Client: What is the target, and where does the antibody meet it?

Consultant: It is a nucleotidyltransferase domain-containing protein from a Thermofilum species, possibly just one domain of it. The site spans a helical stretch, a loop rich in aromatic residues and a neighbouring strand.

Client: Here is the target: MEILVEAVKTVFGEGAEVYVFGSAVEGKLTVDSDVDIAIILEEPPRASREKSRLLSRLWKVMEEKGVPWWYPFEIHLLTKEELSLLEGAKLVRVL

And the starting Fv, numbered sequentially along each chain: VH: EVKLVESEGGLVQPGSSMKFSCTASGFTFSSKSMAWVRQVPGKGLEWVANIDRDGSSTDYLDSLKSRFIISRDNAKNILYLQMSSLKSEDTATYYCARLEMRLGLSYWGQGTTLTVSS VL: DIVMTQSQKFMSTSVGDRVSVTCKASQNINYFLAWYQQKPGQSPKALIYSAFERASGVPDRFTGSGSGTDFTLTINNVQSEDLAYFCQQLKSRKLTFGGGTKLEIK

In silico complex, binder last:
Amino acid sequence: MEILVEAVKTVFGEGAEVYVFGSAVEGKLTVDSDVDIAIILEEPPRASREKSRLLSRLWKVMEEKGVPWWYPFEIHLLTKEELSLLEGAKLVRVL
Amino acid sequence: EVKLVESEGGLVQPGSSMKFSCTASGFTFSSKSMAWVRQVPGKGLEWVANIDRDGSSTDYLDSLKSRFIISRDNAKNILYLQMSSLKSEDTATYYCARLEMRLGLSYWGQGTTLTVSS
Amino acid sequence: DIVMTQSQKFMSTSVGDRVSVTCKASQNINYFLAWYQQKPGQSPKALIYSAFERASGVPDRFTGSGSGTDFTLTINNVQSEDLAYFCQQLKSRKLTFGGGTKLEIK
Repeated sequence: MEILVEAVKTVFGEGAEVYVFGSAVEGKLTVDSDVDIAIILEEPPRASREKSRLLSRLWKVMEEKGVPWWYPFEIHLLTKEELSLLEGAKLVRVL
Repeated sequence: EVKLVESEGGLVQPGSSMKFSCTASGFTFSSKSMAWVRQVPGKGLEWVANIDRDGSSTDYLDSLKSRFIISRDNAKNILYLQMSSLKSEDTATYYCARLEMRLGLSYWGQGTTLTVSS
Repeated sequence: DIVMTQSQKFMSTSVGDRVSVTCKASQNINYFLAWYQQKPGQSPKALIYSAFERASGVPDRFTGSGSGTDFTLTINNVQSEDLAYFCQQLKSRKLTFGGGTKLEIK
């Protein structure tokens, strides 16, 4: 988790907030489970191409910092308002 | 310049074993995950196996799992594919490739051909 | 296992045309999709990562689109040569390919 936080700071800056949610924090992980990560931005990209560009950059930075390629991170770029819509989800802030 | 060079292919009989190697240069081999992909002549691409950077985690096409072993020697910059109990349907060109996380296969070798014929 | 389907095995086209190659995943793969080009007698070459991102040195006449289960590679100004295009999913650890689409260029 420390490595993910370092990578997020590199790509999105020191002011980004990061949360873990979903089955990873609810104790419901299976072998096929993703680890859901919310990165909170004031203006997340609206276009799929720009979102893909930023997330590809994040993955490359994580590789440089030693994250195994097979880590099942699912990255969500959200506003603070969108974060509040994760009903019933347990959120653990990590940045 | 990134280069991936597969060892020479061959013609073998069914039931034989063979080992391919892939020599990597132009990048820090120990920092990259790797894969093998094969292609039957005139057909599409079939993923065979992948291996993480330190060799501790591997994945295989289910039908090959009992017969094929992917491995790596990071001191020598070599990726391997050990193939046993070979069948005619294993006849293909085998490519070694560099895996870029969940993005794709960025660099490919020239390919090496295995022919399994009775 | 995630099955990747390229329903168009062959497509006829002419130099200068705009062509769309499609790829469908059997389940949601978000944007974890790559496209490859293979020229006759050559190894595959990466074209598109992450459904949208052109690999280094790939001209902008190649455009990726889609997400989830339905993906398209659009090729503007088709060049001369018979070429094959393959999609691959990277959502799961078993990095399966589509069956491929060959362009027949007159």

Consultant: The structures and outcomes I describe all come from a computational model and have not been checked by measurement.

Client: What happens to binding in the light R93M variant?

Consultant: It likely drops sharply. Light R93, in CDR-L3, lies against target W69 and W70, and with methionine the model finds no reliable pose. Arginine's flat, charged tip suits tryptophan rings, which may be what methionine lacks.

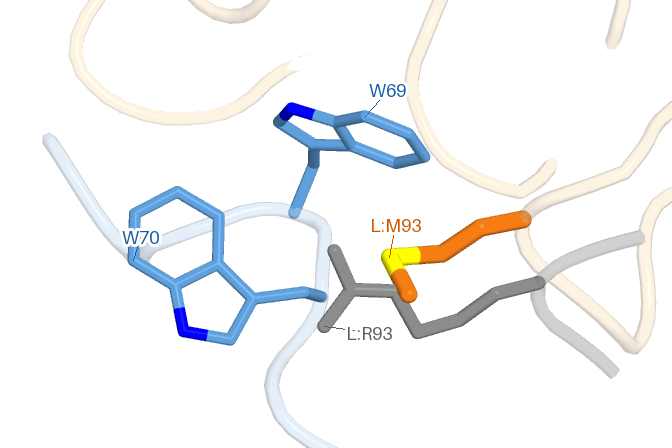
Light R93M beside target W69 and W70, with the old side chain gray, the new one orange and the target blue. Each close-up shows one of several predicted models, with close polar atoms joined by dashes; the text counts only contacts that most of the models share.

Client: Will light N30Y let the binder engage the target more strongly?

Consultant: No, less strongly, by prediction. Light N30, in CDR-L1, hydrogen-bonds to target E74 on the strand. Tyrosine only grazes E74, and light K91 loses its salt bridge to it too. The ring probably fits this polar spot poorly.

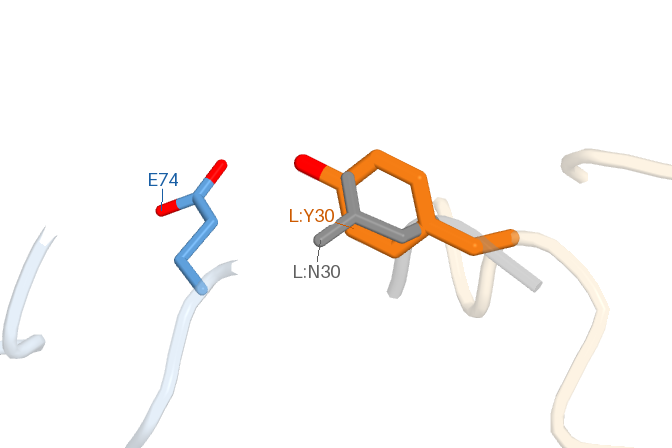
Light N30Y with target E74.

Client: Does light R93K improve binding, or is it a liability?

Consultant: It is predicted to be a serious liability. Arginine's contacts with target W69 and W70 give way to an uncertain pose. Lysine keeps the positive charge, so charge alone seems insufficient.

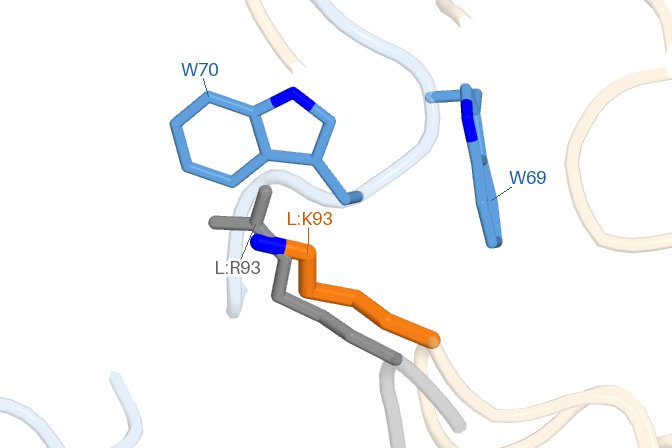
Light R93K with target W69 and W70.

Client: What verdict would you give heavy R102Y for binding the target?

Consultant: Unfavourable; predicted binding goes down. Heavy R102, in CDR-H3, touches target W69 and hydrogen-bonds to the W70 backbone. Tyrosine rests against W59 and W70 and bonds to the backbone of W70 and Y71. However, target E63 loses its salt bridge with heavy K32 and its backbone bond with heavy R53, which may outweigh the gains.

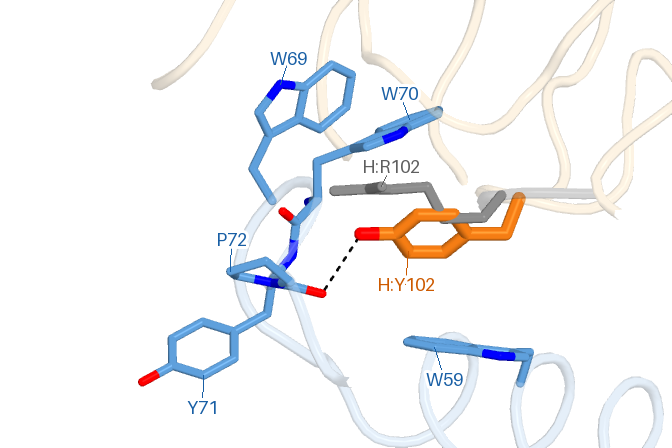
Heavy R102Y among target W59, W69, W70, Y71 and P72.

Client: Is the heavy D52K variant predicted to bind weaker than the parent sequence, or stronger?

Consultant: Much weaker, the model predicts. Heavy D52, in CDR-H2, hydrogen-bonds to target W70. Lysine is longer, oppositely charged and unable to accept that bond, any of which could explain why no dependable pose emerges.

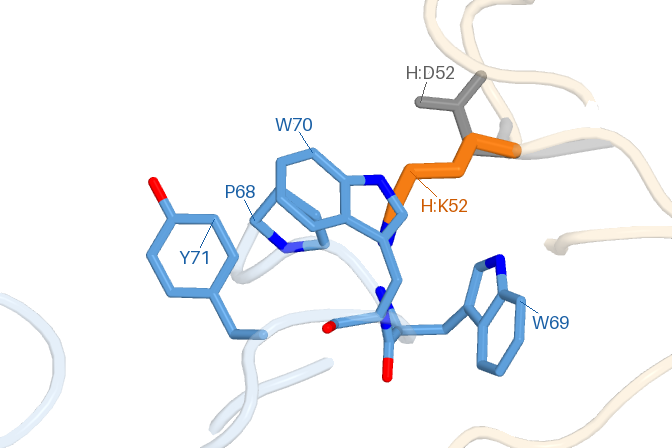
Heavy D52K laid onto the earlier design's pose, near target P68, W69, W70 and Y71.

Client: Quickly, is heavy R102V expected to make the binder bind better?

Consultant: No, it is expected to bind worse. Valine leaves arginine's partners, target W69 and W70, for S56, W59 and K60 on the helix. Heavy M101 gains a backbone bond to target E63, but the heavy K32 salt bridge goes, as does heavy S33's contact with W69. As with tyrosine, the cost seems to spread beyond the mutated position.

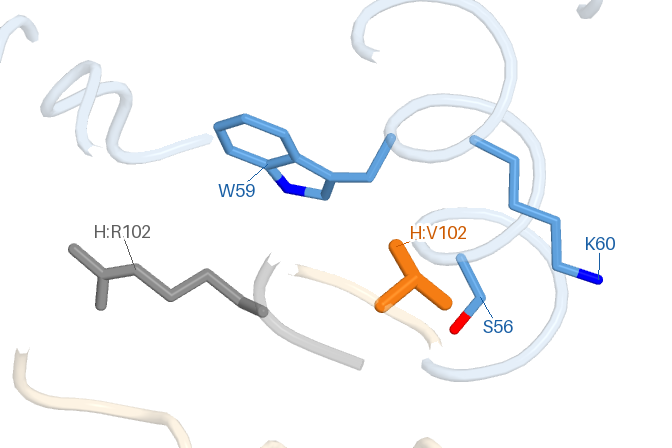
Heavy R102V with target S56, W59 and K60, the old binder laid onto the new pose.

Client: What happens to binding with light F52N?

Consultant: It likely stays put. Light F52, in CDR-L2, covers target S48, R49 and S52. Asparagine still touches the first two and hydrogen-bonds to S52 and the S48 backbone. Nearby, light E53 gains a bond to target S56, while light R54 approaches the like-charged target R49. The gains and losses may cancel, so the parent sequence stays.

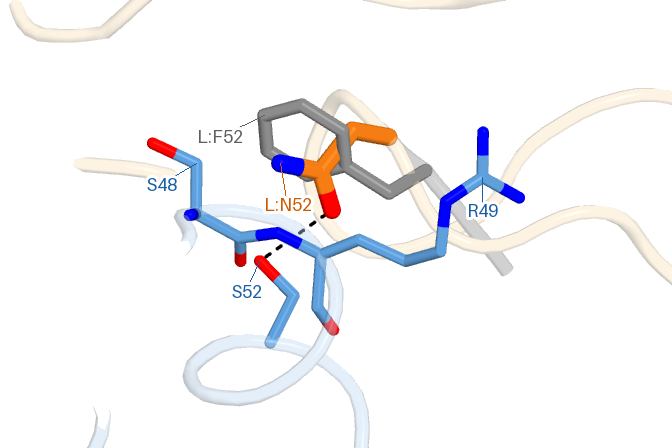
Light F52N with target S48, R49 and S52.

Client: Will light R93Y give stronger engagement?

Consultant: No, the prediction is far weaker. Where arginine meets target W69 and W70, tyrosine yields no trustworthy pose. An aromatic ring is apparently no substitute, even beside tryptophans.

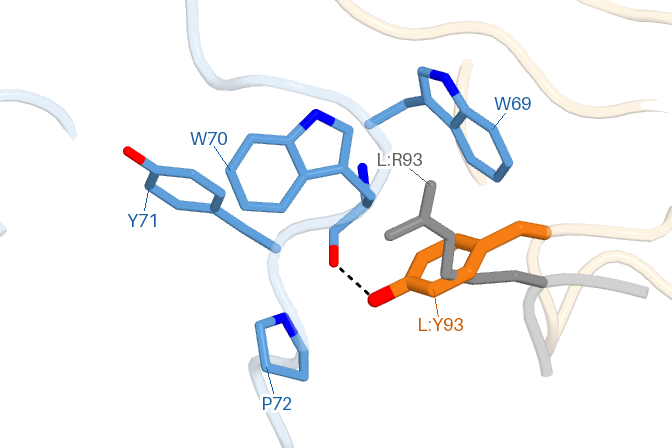
Light R93Y near target W69, W70, Y71 and P72.

Client: Is heavy L99Y an improvement or a liability?

Consultant: A major liability in the model. Heavy L99, in CDR-H3, is one of several side chains surrounding target W69. With tyrosine the complex cannot be placed with confidence, perhaps because the larger ring crowds that pocket.

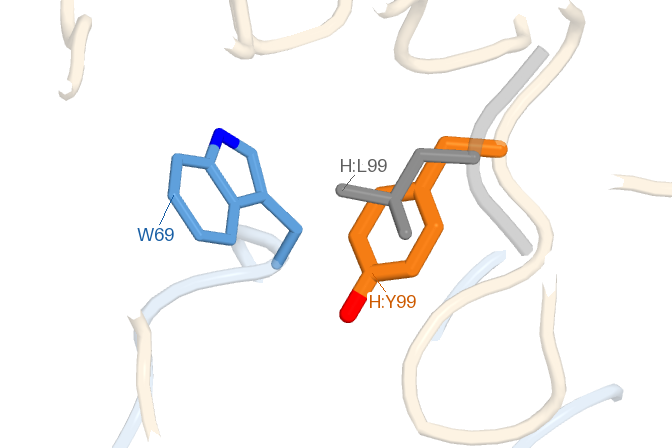
Heavy L99Y with target W69.

Client: What is your verdict on heavy N50T?

Consultant: Favourable; computed binding goes up, and this candidate becomes the parent sequence. Heavy position 50, in CDR-H2, touches target W69 both before and after, so the contacts don't explain the gain. Threonine's methyl group may suit the ring better than an amide does.

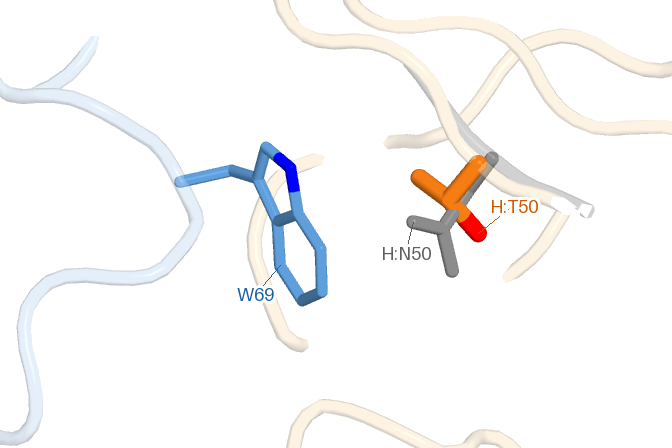
Heavy N50T with target W69.

Client: Would light F52Y be expected to bind weaker than that parent sequence, or stronger?

Consultant: Probably neither; predicted binding is roughly equal. Tyrosine keeps phenylalanine's contacts with target S48, R49 and S52 and adds a backbone-mediated hydrogen bond to R49, apparently worth little. Phenylalanine stays.

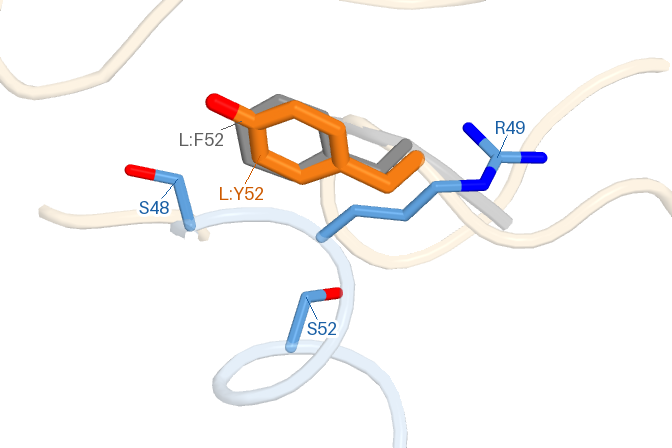
Light F52Y with target S48, R49 and S52.

Client: Is light Y31F predicted to make it bind better?

Consultant: Yes, predicted binding goes up, and the mutation is carried forward. Light Y31, in CDR-L1, leans on target L55 and hydrogen-bonds to W59 in the parent sequence. Phenylalanine gives up that bond, keeps L55 and also reaches target S52. A purely nonpolar ring may settle better against this helix face.

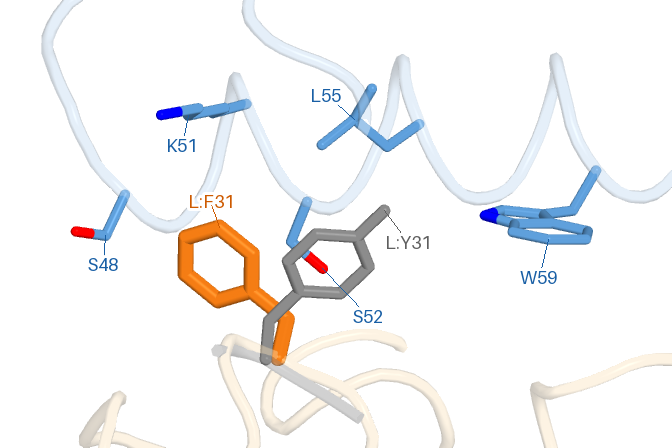
Light Y31F near target S48, K51, S52, L55 and W59.

Client: What happens to binding in the light R93L variant?

Consultant: It likely falls a long way. Leucine still touches target W69 and W70, but its surroundings shift. Despite some new contacts elsewhere, heavy D52 loses its hydrogen bond to W70 and heavy L99 leaves W69. Arginine may help hold the whole arrangement around these tryptophans together.

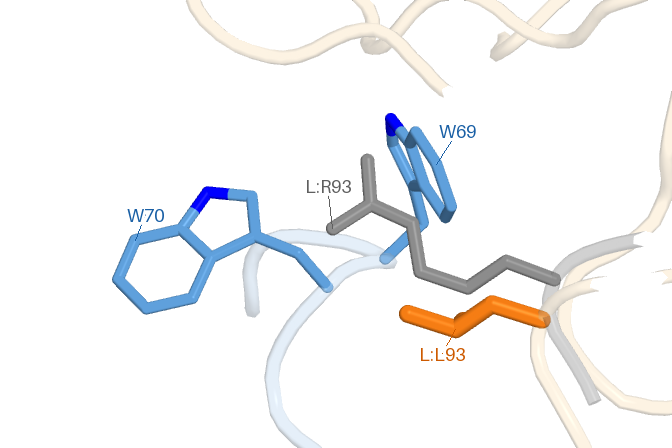
Light R93L with target W69 and W70.

Client: Will heavy R102F let the binder engage more strongly?

Consultant: No, much less strongly, the model suggests. In the present parent sequence, arginine touches target W59, W69 and W70 and bonds to the backbone of the last two. Phenylalanine keeps only the W59 and W69 contacts, as its ring cannot donate those bonds. The heavy K32 salt bridge to target E63 disappears, just as with tyrosine and valine, so arginine probably supports the wider pose.

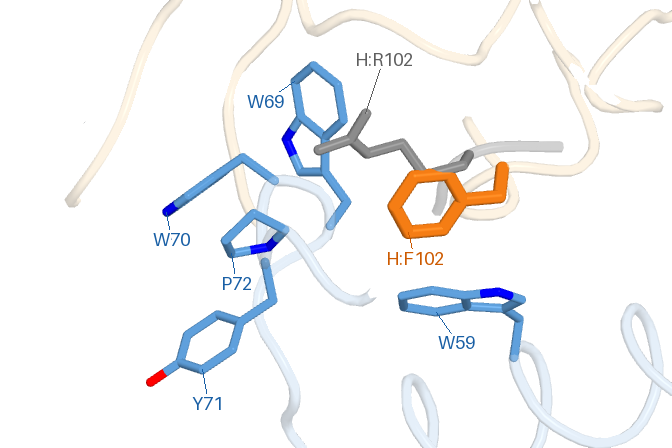
Heavy R102F among target W59, W69, W70, Y71 and P72.

Client: Does light F52H improve binding, or is it a liability?

Consultant: Neither; it is predicted to be neutral and is not kept. Histidine covers target S48, R49 and S52 as phenylalanine does, adding a backbone-mediated bond to R49, while light R54 nears that same positive residue. This position seems tolerant.

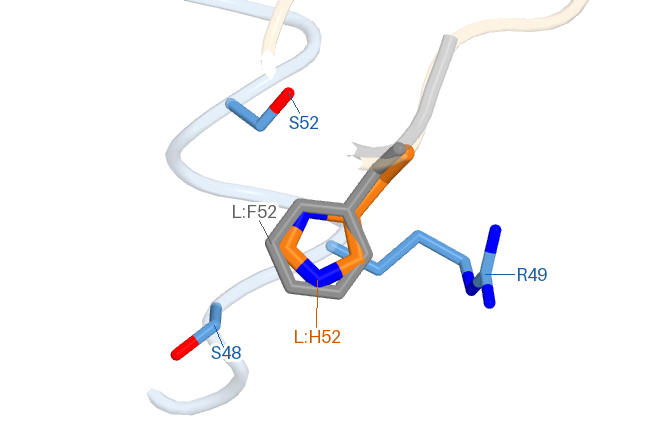
Light F52H with target S48, R49 and S52.

Client: What verdict would you give light E53Q?

Consultant: Favourable; modelled binding rises, and the mutation is kept. Light E53, in CDR-L2, only rests against target R53 in the parent sequence, with no salt bridge. Glutamine retains that contact and hydrogen-bonds to target S52 and the R49 backbone, though heavy R53 loses touch with target G66. An amide can donate hydrogen bonds where a carboxylate cannot, which plausibly explains the gain.

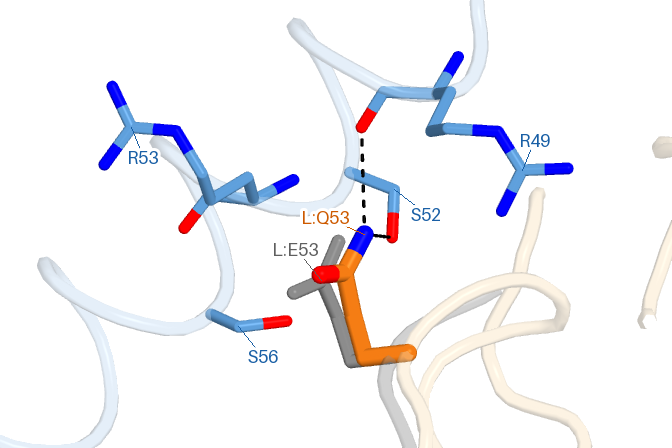
Light E53Q near target R49, S52, R53 and S56.

Client: Which design is best overall?

Consultant: The one combining heavy N50T, light Y31F and light E53Q. It has a confidently modelled interface and is predicted to bind far better than the starting Fv.

Its sequence is: VH: EVKLVESEGGLVQPGSSMKFSCTASGFTFSSKSMAWVRQVPGKGLEWVATIDRDGSSTDYLDSLKSRFIISRDNAKNILYLQMSSLKSEDTATYYCARLEMRLGLSYWGQGTTLTVSS VL: DIVMTQSQKFMSTSVGDRVSVTCKASQNINFFLAWYQQKPGQSPKALIYSAFQRASGVPDRFTGSGSGTDFTLTINNVQSEDLAYFCQQLKSRKLTFGGGTKLEIK

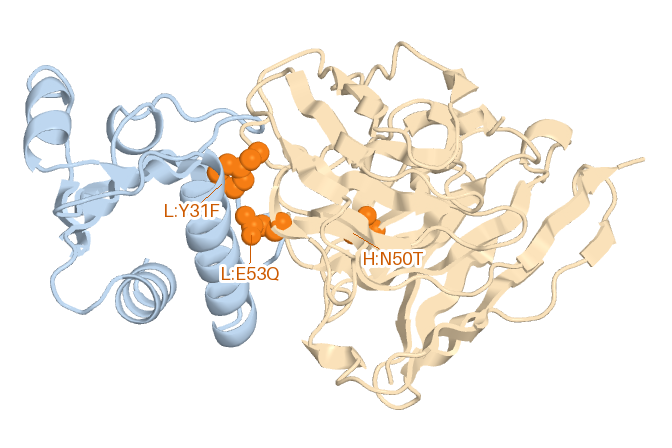
The final complex, with the target pale blue, the binder pale orange and side chains that differ from the start as orange spheres.

Client: So what does this target want from a binder?

Consultant: The predictions favour a close fit around target W69 and W70: arginine at light 93 and heavy 102, aspartate at heavy 52, leucine at heavy 99 and threonine at heavy 50. Along the helix, they favour a nonpolar ring at light 31 and a neutral amide at light 53, while light 52 accepts phenylalanine, tyrosine, histidine or asparagine.

They also favour keeping heavy K32 paired with target E63, and light N30 and K91 with target E74. They argue against replacing either of those two arginines, reversing the charge at heavy 52, or putting a bulky tyrosine at heavy 99 or light 30.